# Fitting a helical minibinder to an ATP synthase subunit

A phenylalanine ring stands on a beta strand of this target, beside a stretch of valine and isoleucine side chains bordered by arginines. The protein is an ATP synthase F1 complex delta/epsilon subunit N-terminal domain-containing protein from Desulfuromonadales, and its partner here is a 65-residue minibinder that meets it with two helices.

The target sequence: MKLRIFLPTRILLETEVVSVTATALNGSFGLRPNHIDFVTVLAPGLLSYLPAENDEEKFVAVDRGVLIKQGQEVRVSVRNAVSDAPLTELVEMVEERFAELDEQERQVKTAVARLEADFLRRFMQV

The starting binder: MSEEEQKEFIRKFHQLAALLVMLTDLKEENKKNKKIVEIVEKRIKEVKKMLQKLVGEEMEARAAQ

Co-folded model of the target and the binder:
């Protein structure tokens, strides 16, 4: 199963995995290669994966975003993510930085109409 | 897949993902208004389908190489 984590301008991580664990809005869930296809929104939290090439579980701090599993691929889109840090630092980053942005975004009711217009414009250009 | 096609996929993926997140927030902020929830939930389902279509097209493009 292939995991790819996308930032707005680049791929942060691309690796073969045997499992992924992440946090949806309703709680934590696990993915294995035989899991059904689905799309979910991720809460700010830790994403963990078990690499196919070794036995060491790895962790990524992720902001709010989307995870999609389709076939043998898992794709994650987040605005911010951090890897290659000790677990304690990743936990602190999730608690302090990523959760704070959520409250500021809650005041964006009028911006939804603009995002819908951009969505429709792009859809109609196909 | 070319570098330009990959960049275009990343851009489209993030735009649809951002829209899904904002629709989900809008639903939660208005959860007491049944009319708003119904409209927003219909849009959420549409955006999820568009994400699945976008990903399926990218998977087919990579398999063809």
């Amino acid at each position: 199963m292939k995991l790819r984590i996308f930032l707005p301008t680049r791929i942060l991580l691309e690796t073969e995995v045997v499992s992924v664990t992440a946090t949806a809005l309703n709680g934590s869930f696990g993915l294995r290669p035989n899991h059904i296809d689905f799309v979910t929104v991720l809460a700010p939290g830790l994403l963990s994966y078990l690499p196919a090439e070794n036995d060491e579980e790895k962790f990524v701090a992720v902001d709010r975003g989307v995870l999609i599993k389709q076939g043998q691929e898992v794709r994650v889109s987040v605005r911010n993510a951090v890897s290659d840090a000790p677990l304690t630092e990743l936990v602190e980053m999730v608690e302090e930085r990523f959760a704070e942005l959520d409250e500021q975004e809650r005041q964006v009711k009028t911006a939804v109409a603009r995002l819908e217009a951009d969505f429709l414009r792009r859809f109609m250009q196909v | 897949m070319s570098e330009e096609e990959q960049k275009e996929f990343i851009r489209k993926f993030h735009q649809l993902a951002a829209l899904l997140v904002m629709l989900t927030d809008l639903k939660e902020e208005n959860k007491k208004n049944k009319k708003i929830v119904e409209i927003v939930e219909k849009r959420i389902k549409e955006v999820k389908k568009m994400l699945q279509k976008l990903v399926g097209e990218e998977m087919e493009a990579r398999a063809a190489q």

Every structure and every shift in binding comes from computation, with nothing measured at the bench. Each mutant is compared with the parent sequence, meaning the best design so far, and a substitution is carried forward only if it raises predicted affinity.

## His14→Trp

What happens when the binder's His14, in the first helix, becomes tryptophan? Predicted affinity is about the same. Histidine lies against the target's Phe6, Leu7, Pro8 and Ser77, hydrogen bonding to Ser77 and to the backbone of Phe6 and Leu7. Tryptophan gives up those bonds but stays beside Pro8 and Ser77 and reaches Val78 and Arg79, so its broader ring may make up the loss.

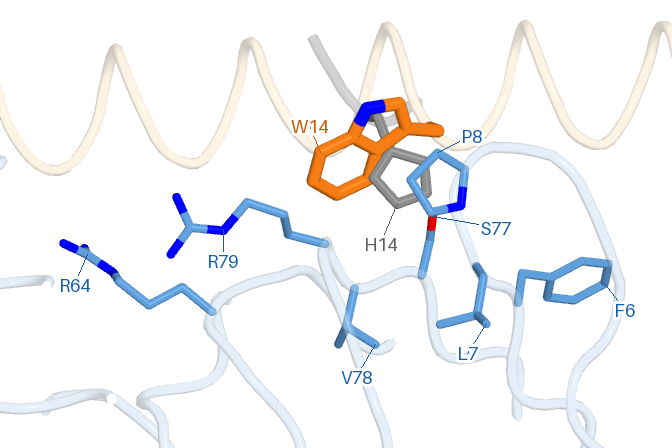
His14→Trp, with the old side chain in gray, the new one in orange and target residues, including Phe6, Pro8, Ser77 and Arg79, in blue. In every panel, a dashed line is a polar contact in that particular model; the text goes by what most predictions agree on, which may be fewer bonds.

## Arg43→Ala

Does the binder's second helix need Arg43, or will alanine do? The mutant's predicted affinity is essentially unchanged. Arginine only grazes the target's Leu120, and alanine has no lasting contact, so there is probably little to lose.

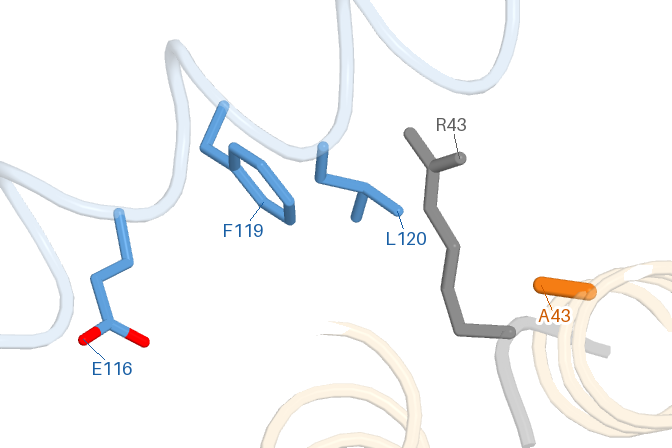
Arg43→Ala near the target's Glu116, Phe119 and Leu120.

## Val55→Ile

How does isoleucine fare in place of the binder's Val55? Predicted affinity is lower. Valine, on the second helix, nestles among the target's Ile68, Gln70 and Arg75. The mutant cannot be placed reliably on the target, leaving its contacts unknown, but one extra carbon may be too much for a snug site.

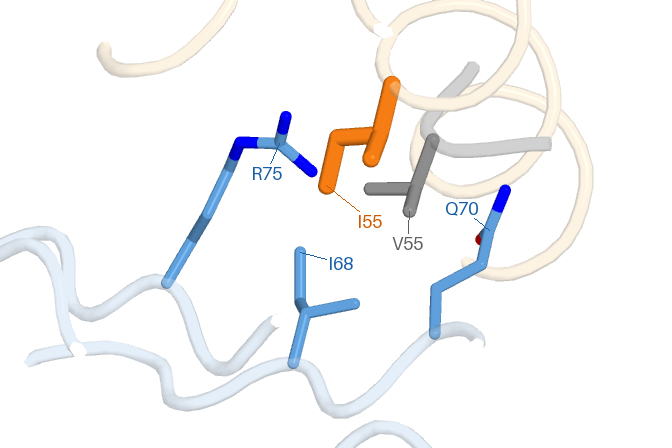
Val55→Ile with the target's Ile68, Gln70 and Arg75.

## Gln6→Asn

What if the binder's Gln6 is shortened to asparagine? Predicted affinity holds steady. Near the start of the first helix, glutamine just brushes the target's Ile11. The shorter amide loses that touch, which apparently contributes little.

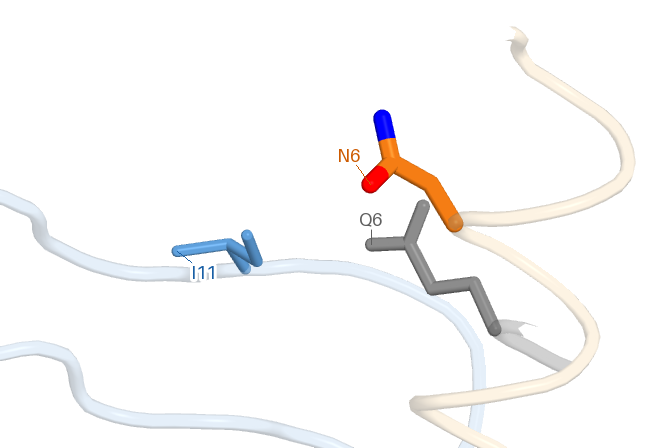
Gln6→Asn beside the target's Ile11.

## His14→Val

What does valine do in place of the binder's His14? It lowers predicted affinity. Histidine offers a flat ring and hydrogen bonds to the patch around the target's Phe6, Pro8 and Ser77, while the mutant has no dependable placement. Since tryptophan is tolerated without those bonds, the likelier trouble is that valine is too small, or the wrong shape, to cover the patch.

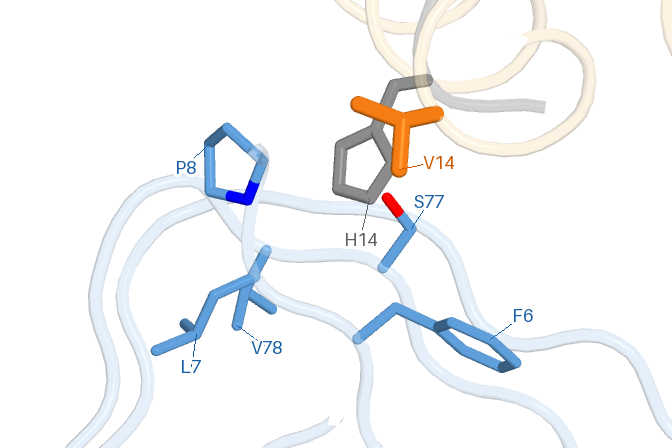
His14→Val with the target's Phe6, Leu7, Pro8, Ser77 and Val78.

## Leu23→Asn

Can asparagine stand in for the binder's Leu23? This mutant has far lower predicted affinity, and its position on the target is uncertain. Interface contacts do not explain the drop, since this first-helix leucine makes no consistent ones. It may instead support the binder's own fold, a role that would suit polar asparagine, a poor helix former, much less well.

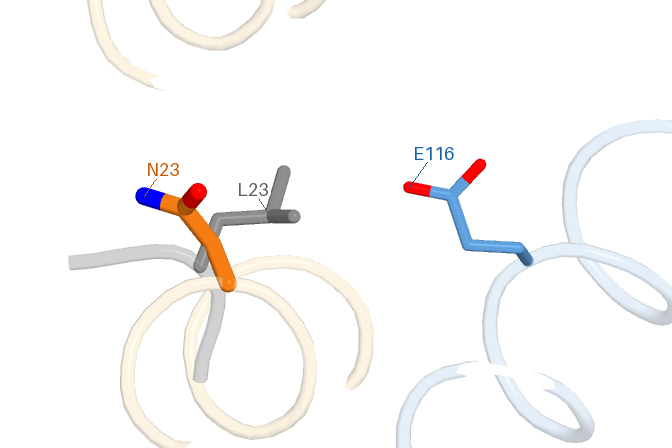
Leu23→Asn near the target's Glu116, with the mutant laid onto the parent's pose.

## Leu26→Ile

Does it matter whether binder position 26 holds leucine or its isomer, isoleucine? Predicted affinity is higher with isoleucine, and this mutant becomes the parent sequence. Leucine, late in the first helix, has no regular partner on the target, whereas isoleucine rests against Ala113 on a target helix. Moving the branch closer to the backbone seems to put nonpolar surface where that small alanine can meet it.

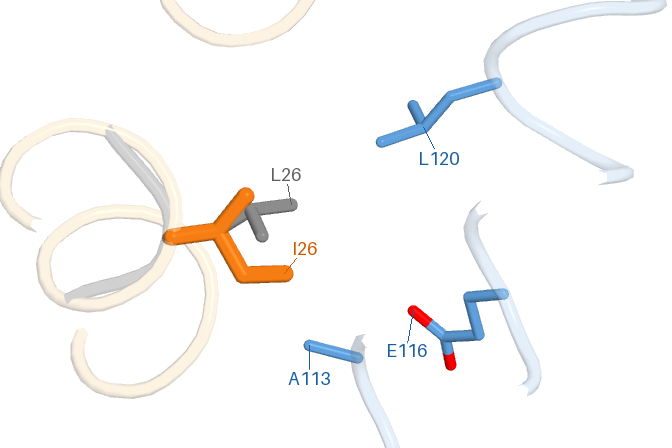
Leu26→Ile with the target's Ala113, Glu116 and Leu120, the old binder laid onto the new pose.

## Glu29→Leu

What comes of turning the binder's Glu29, one helical turn further on, into leucine? Predicted affinity is much lower. Glutamate only skims the target's Thr110, while leucine leans on Lys109, so the contacts alone do not account for the loss. One possibility is that a negative charge suits the neighborhood of the target's Lys109 and Arg106 better than a hydrocarbon does.

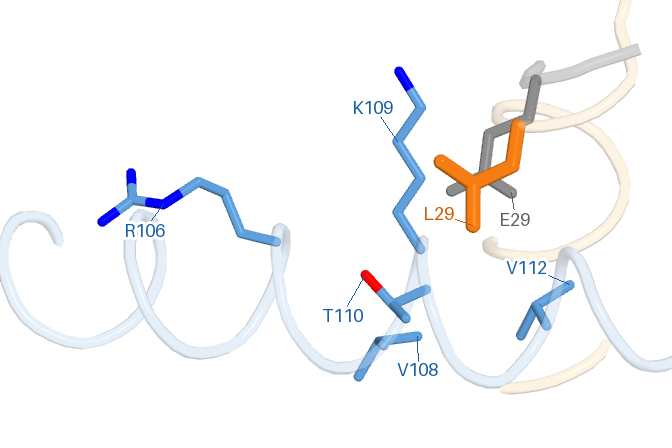
Glu29→Leu with the target's Arg106, Lys109, Thr110 and Val112.

## Ile26→Gly

How does the binder respond when Ile26 becomes glycine? The result is a far lower predicted affinity. No side chain remains to meet the target's Ala113, and the modelled complex is unreliable. Glycine also makes a backbone more flexible, so a loosened helix may add to the cost of the missing surface.

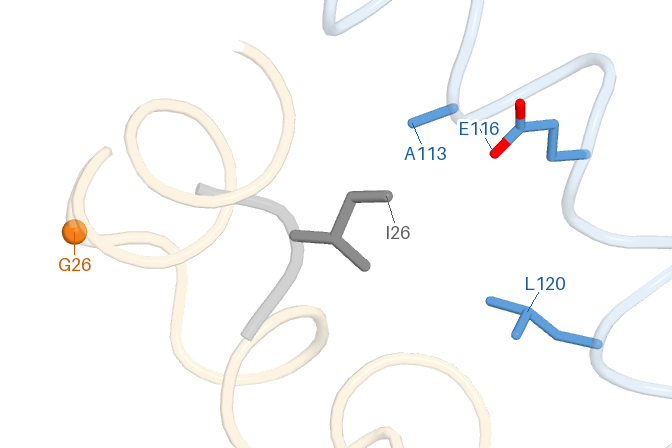
Ile26→Gly near the target's Ala113, Glu116 and Leu120, with the mutant laid onto the parent's pose.

## Phe9→Val

What if valine replaces the binder's Phe9, early in the first helix? Predicted affinity falls far below the parent's. The binder's ring lies against the target's Phe6 and Arg75, whereas valine manages only a faint touch on Arg75. Aromatic rings pair well with each other and with the flat end of arginine, and valine probably lacks the reach to do either job.

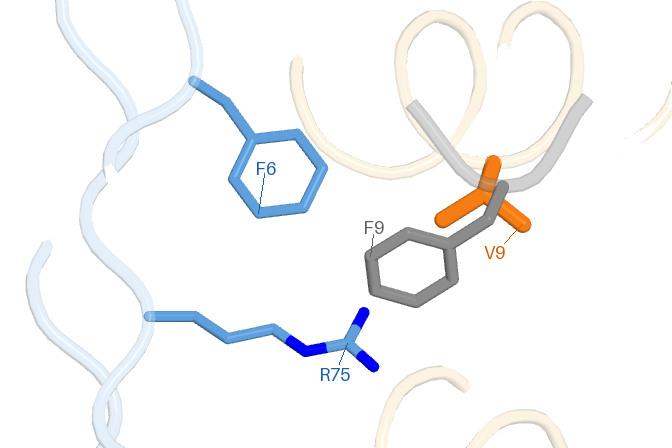
Phe9→Val with the target's Phe6 and Arg75.

## Phe9→Asn

And what does asparagine do in place of the binder's Phe9? Here too, predicted affinity is far lower. Asparagine keeps no regular contact with the target's Phe6 or Arg75. Nearby, the binder's Ile10 and Phe13 lose touch with the target's Arg10 and Val76, respectively. With a small nonpolar and a small polar residue both faring badly, the large ring looks important.

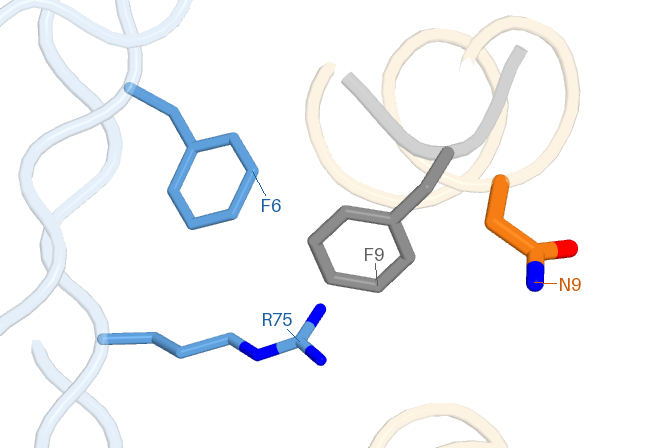
Phe9→Asn with the target's Phe6 and Arg75.

## Thr24→Lys

How does lysine compare with the binder's Thr24? It gives much lower predicted affinity. In the parent sequence, this first-helix threonine sits against the target's Val41. The mutant's arrangement is too uncertain to read, but a long, charged side chain is plausibly hard to accommodate against a nonpolar valine.

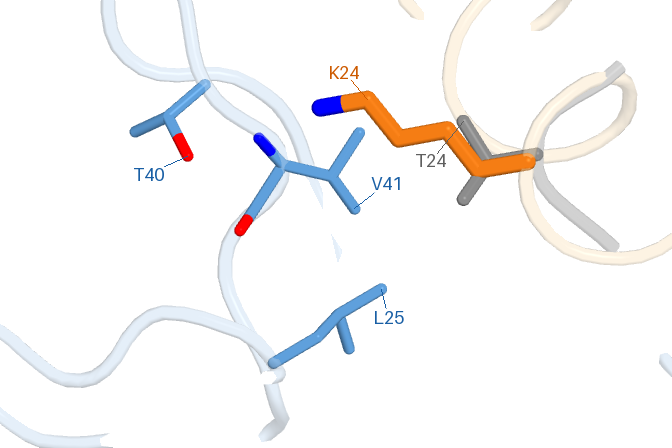
Thr24→Lys near the target's Leu25, Thr40 and Val41, with the mutant laid onto the parent's pose.

## Leu20→Tyr

What follows when the binder's Leu20 becomes tyrosine? Predicted affinity is lower by a wide margin. From the middle of the first helix, leucine covers the target's Val41 and Val66, a match of hydrocarbon with hydrocarbon. No trustworthy complex emerges for tyrosine, whose rigid ring may crowd the site or bury its hydroxyl without a partner.

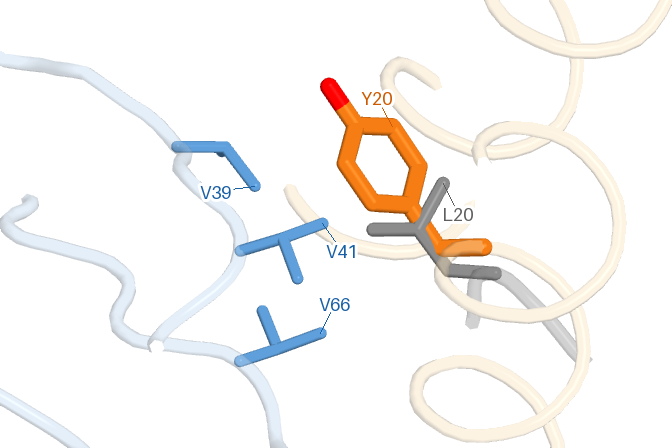
Leu20→Tyr with the target's Val39, Val41 and Val66.

## His14→Met

Where does methionine in place of His14 leave the binder? Its predicted affinity is far lower. In the current parent's model, histidine rests only on the target's Pro8, while methionine touches Phe6, Leu7, Pro8 and Ser77, so the local contacts do not explain the result. Elsewhere, the binder's Phe13 loses the target's Val76, and its Val21 loses the target's Arg64. A flexible chain may seat the helix less well than a flat ring does.

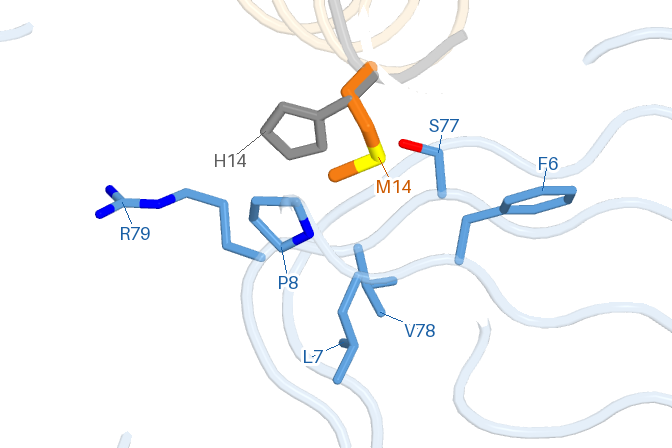
His14→Met with the target's Phe6, Leu7, Pro8 and Ser77.

## Val21→Ile

What does one more carbon do when the binder's Val21 becomes isoleucine? Predicted affinity is higher, and the substitution joins Ile26 in the parent sequence. Valine, on the first helix, meets the target's Arg64 and Gly65. Isoleucine keeps both and extends to Val66, probably filling spare room on the nonpolar strand surface. The binder's Leu16 and Met50 also gain contact with the target's Phe123.

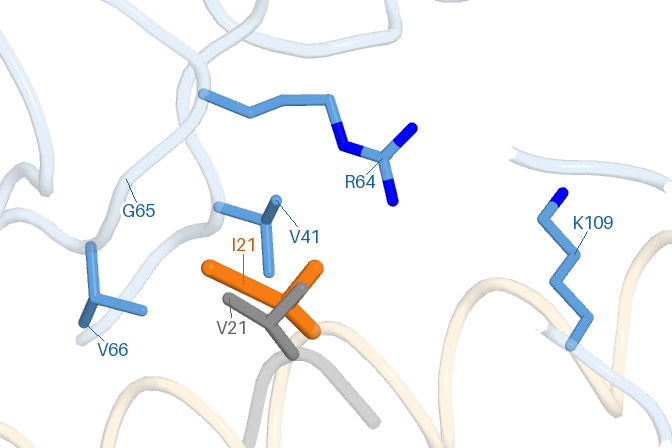
Val21→Ile with the target's Val41, Arg64, Gly65 and Val66.

## Glu29→His

How does histidine perform in place of the binder's Glu29? The mutant comes out far lower in predicted affinity. In this parent, glutamate forms a salt bridge with the target's Lys109, while histidine finds no lasting partner. The binder's Leu16 and Met50 also part from the target's Phe123. Both leucine and histidine remove the negative charge at position 29, which suggests that the charge matters.

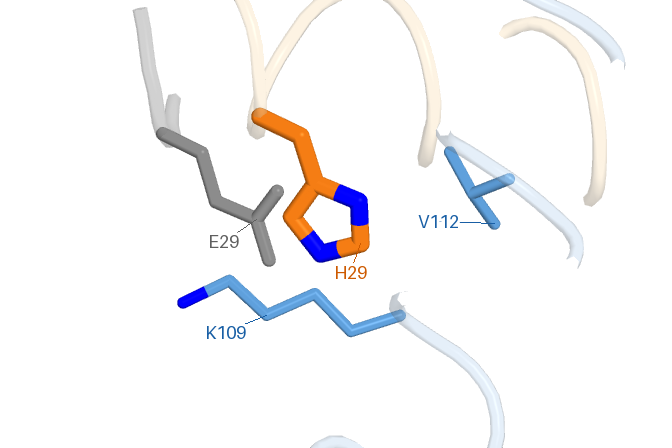
Glu29→His with the target's Lys109 and Val112.

## Gln52→Phe

What if the binder's Gln52, on the second helix, becomes phenylalanine? Predicted affinity stays about level. Glutamine lies against the target's Val39, and its backbone hydrogen bonds to Gln70. Phenylalanine keeps both interactions and spreads over Asp37, Phe38, Ile68 and Gln70. However, the binder's Leu16 and Met50 lose the target's Phe123, which may cancel the benefit.

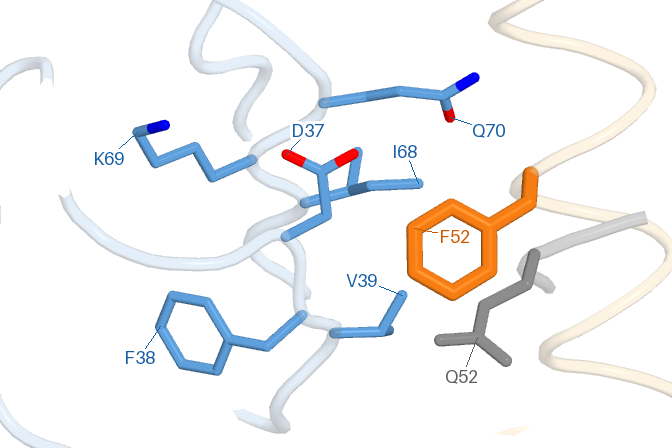
Gln52→Phe with the target's Asp37, Phe38, Val39, Ile68 and Gln70.

## Ala17→Ser

What is the effect of adding a hydroxyl, turning the binder's Ala17 into serine? This mutant has higher predicted affinity and becomes the parent sequence, keeping Ile21 and Ile26. Like alanine, serine fits between the first helix and the target's Val66, but it also hydrogen bonds to the target's Ser77. The binder's His14 loses its own bond to Ser77, so the gain may come from a better placed bond or from small shifts elsewhere. The binder's Ile10, Leu51 and Met59 now meet the target's Pro8, Ile68 and Arg75, respectively.

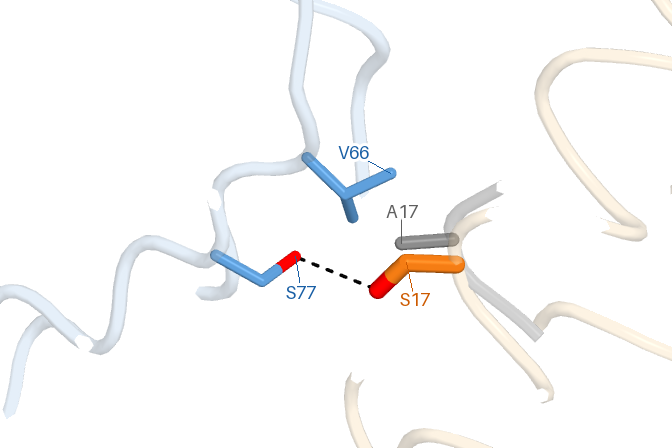
Ala17→Ser with the target's Val66 and Ser77.

## His14→Arg

How does arginine fare in place of the binder's His14? Predicted affinity is much lower. Histidine contacts the target's Phe6, Leu7, Pro8 and Ser77 and hydrogen bonds to the Phe6 backbone. Arginine keeps only Pro8 from that set and lies against the target's Arg79. It likely pays both for leaving the patch and for bringing two positive charges together.

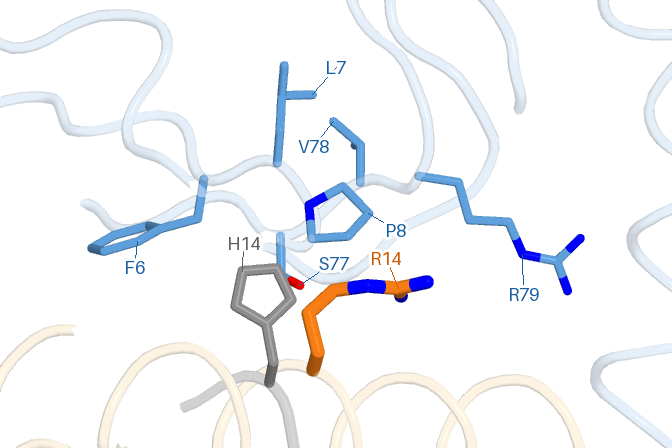
His14→Arg with the target's Phe6, Pro8, Ser77 and Arg79.

## Ala17→Ser + Val21→Ile + Leu26→Ile

The best design of the series carries these three small substitutions, all in the first helix. Its predicted affinity is far higher than the starting binder's, and its interface is modelled with confidence.

The final binder: MSEEEQKEFIRKFHQLSALLIMLTDIKEENKKNKKIVEIVEKRIKEVKKMLQKLVGEEMEARAAQ

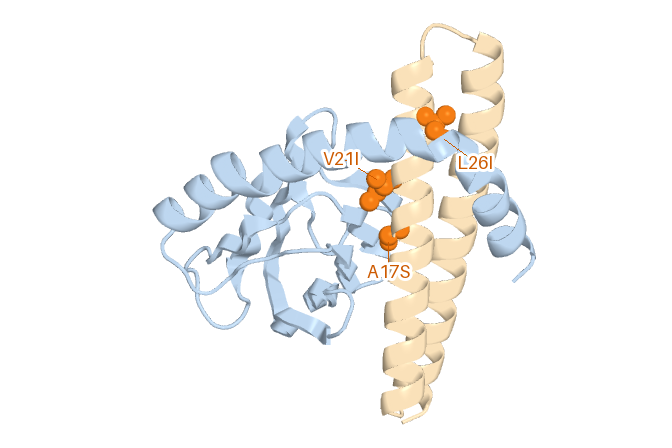
The whole final complex, with the target in pale blue, the binder in pale orange and the binder's Ser17, Ile21 and Ile26 as orange spheres.

## What this target wants from a binder

The predictions favor aromatic rings around the target's Phe6. That means phenylalanine at binder position 9 and histidine at 14, where tryptophan is tolerated in the starting design. The binder's Phe13 also spans much of this surface, though no mutant tests it.

Along the target's strands, the models prefer closely fitted side chains. Binder Ser17 bonds to Ser77, binder Leu20 and Ile21 cover Val41 and Val66, and binder Val55 sits by Ile68. Toward the target's helix, they favor isoleucine at binder position 26, facing Ala113, and glutamate at 29, near Lys109 and Thr110. Binder positions 6, 43 and 52 each accept the one alternative tried.

The predictions argue against shrinking the binder's Phe9 or Ile26, enlarging Leu20 or Val55, putting lysine at 24, removing the charge at 29, or replacing the ring at 14 with valine, methionine or arginine. They also favor keeping Leu23 over asparagine, even though that leucine has no regular contact with the target.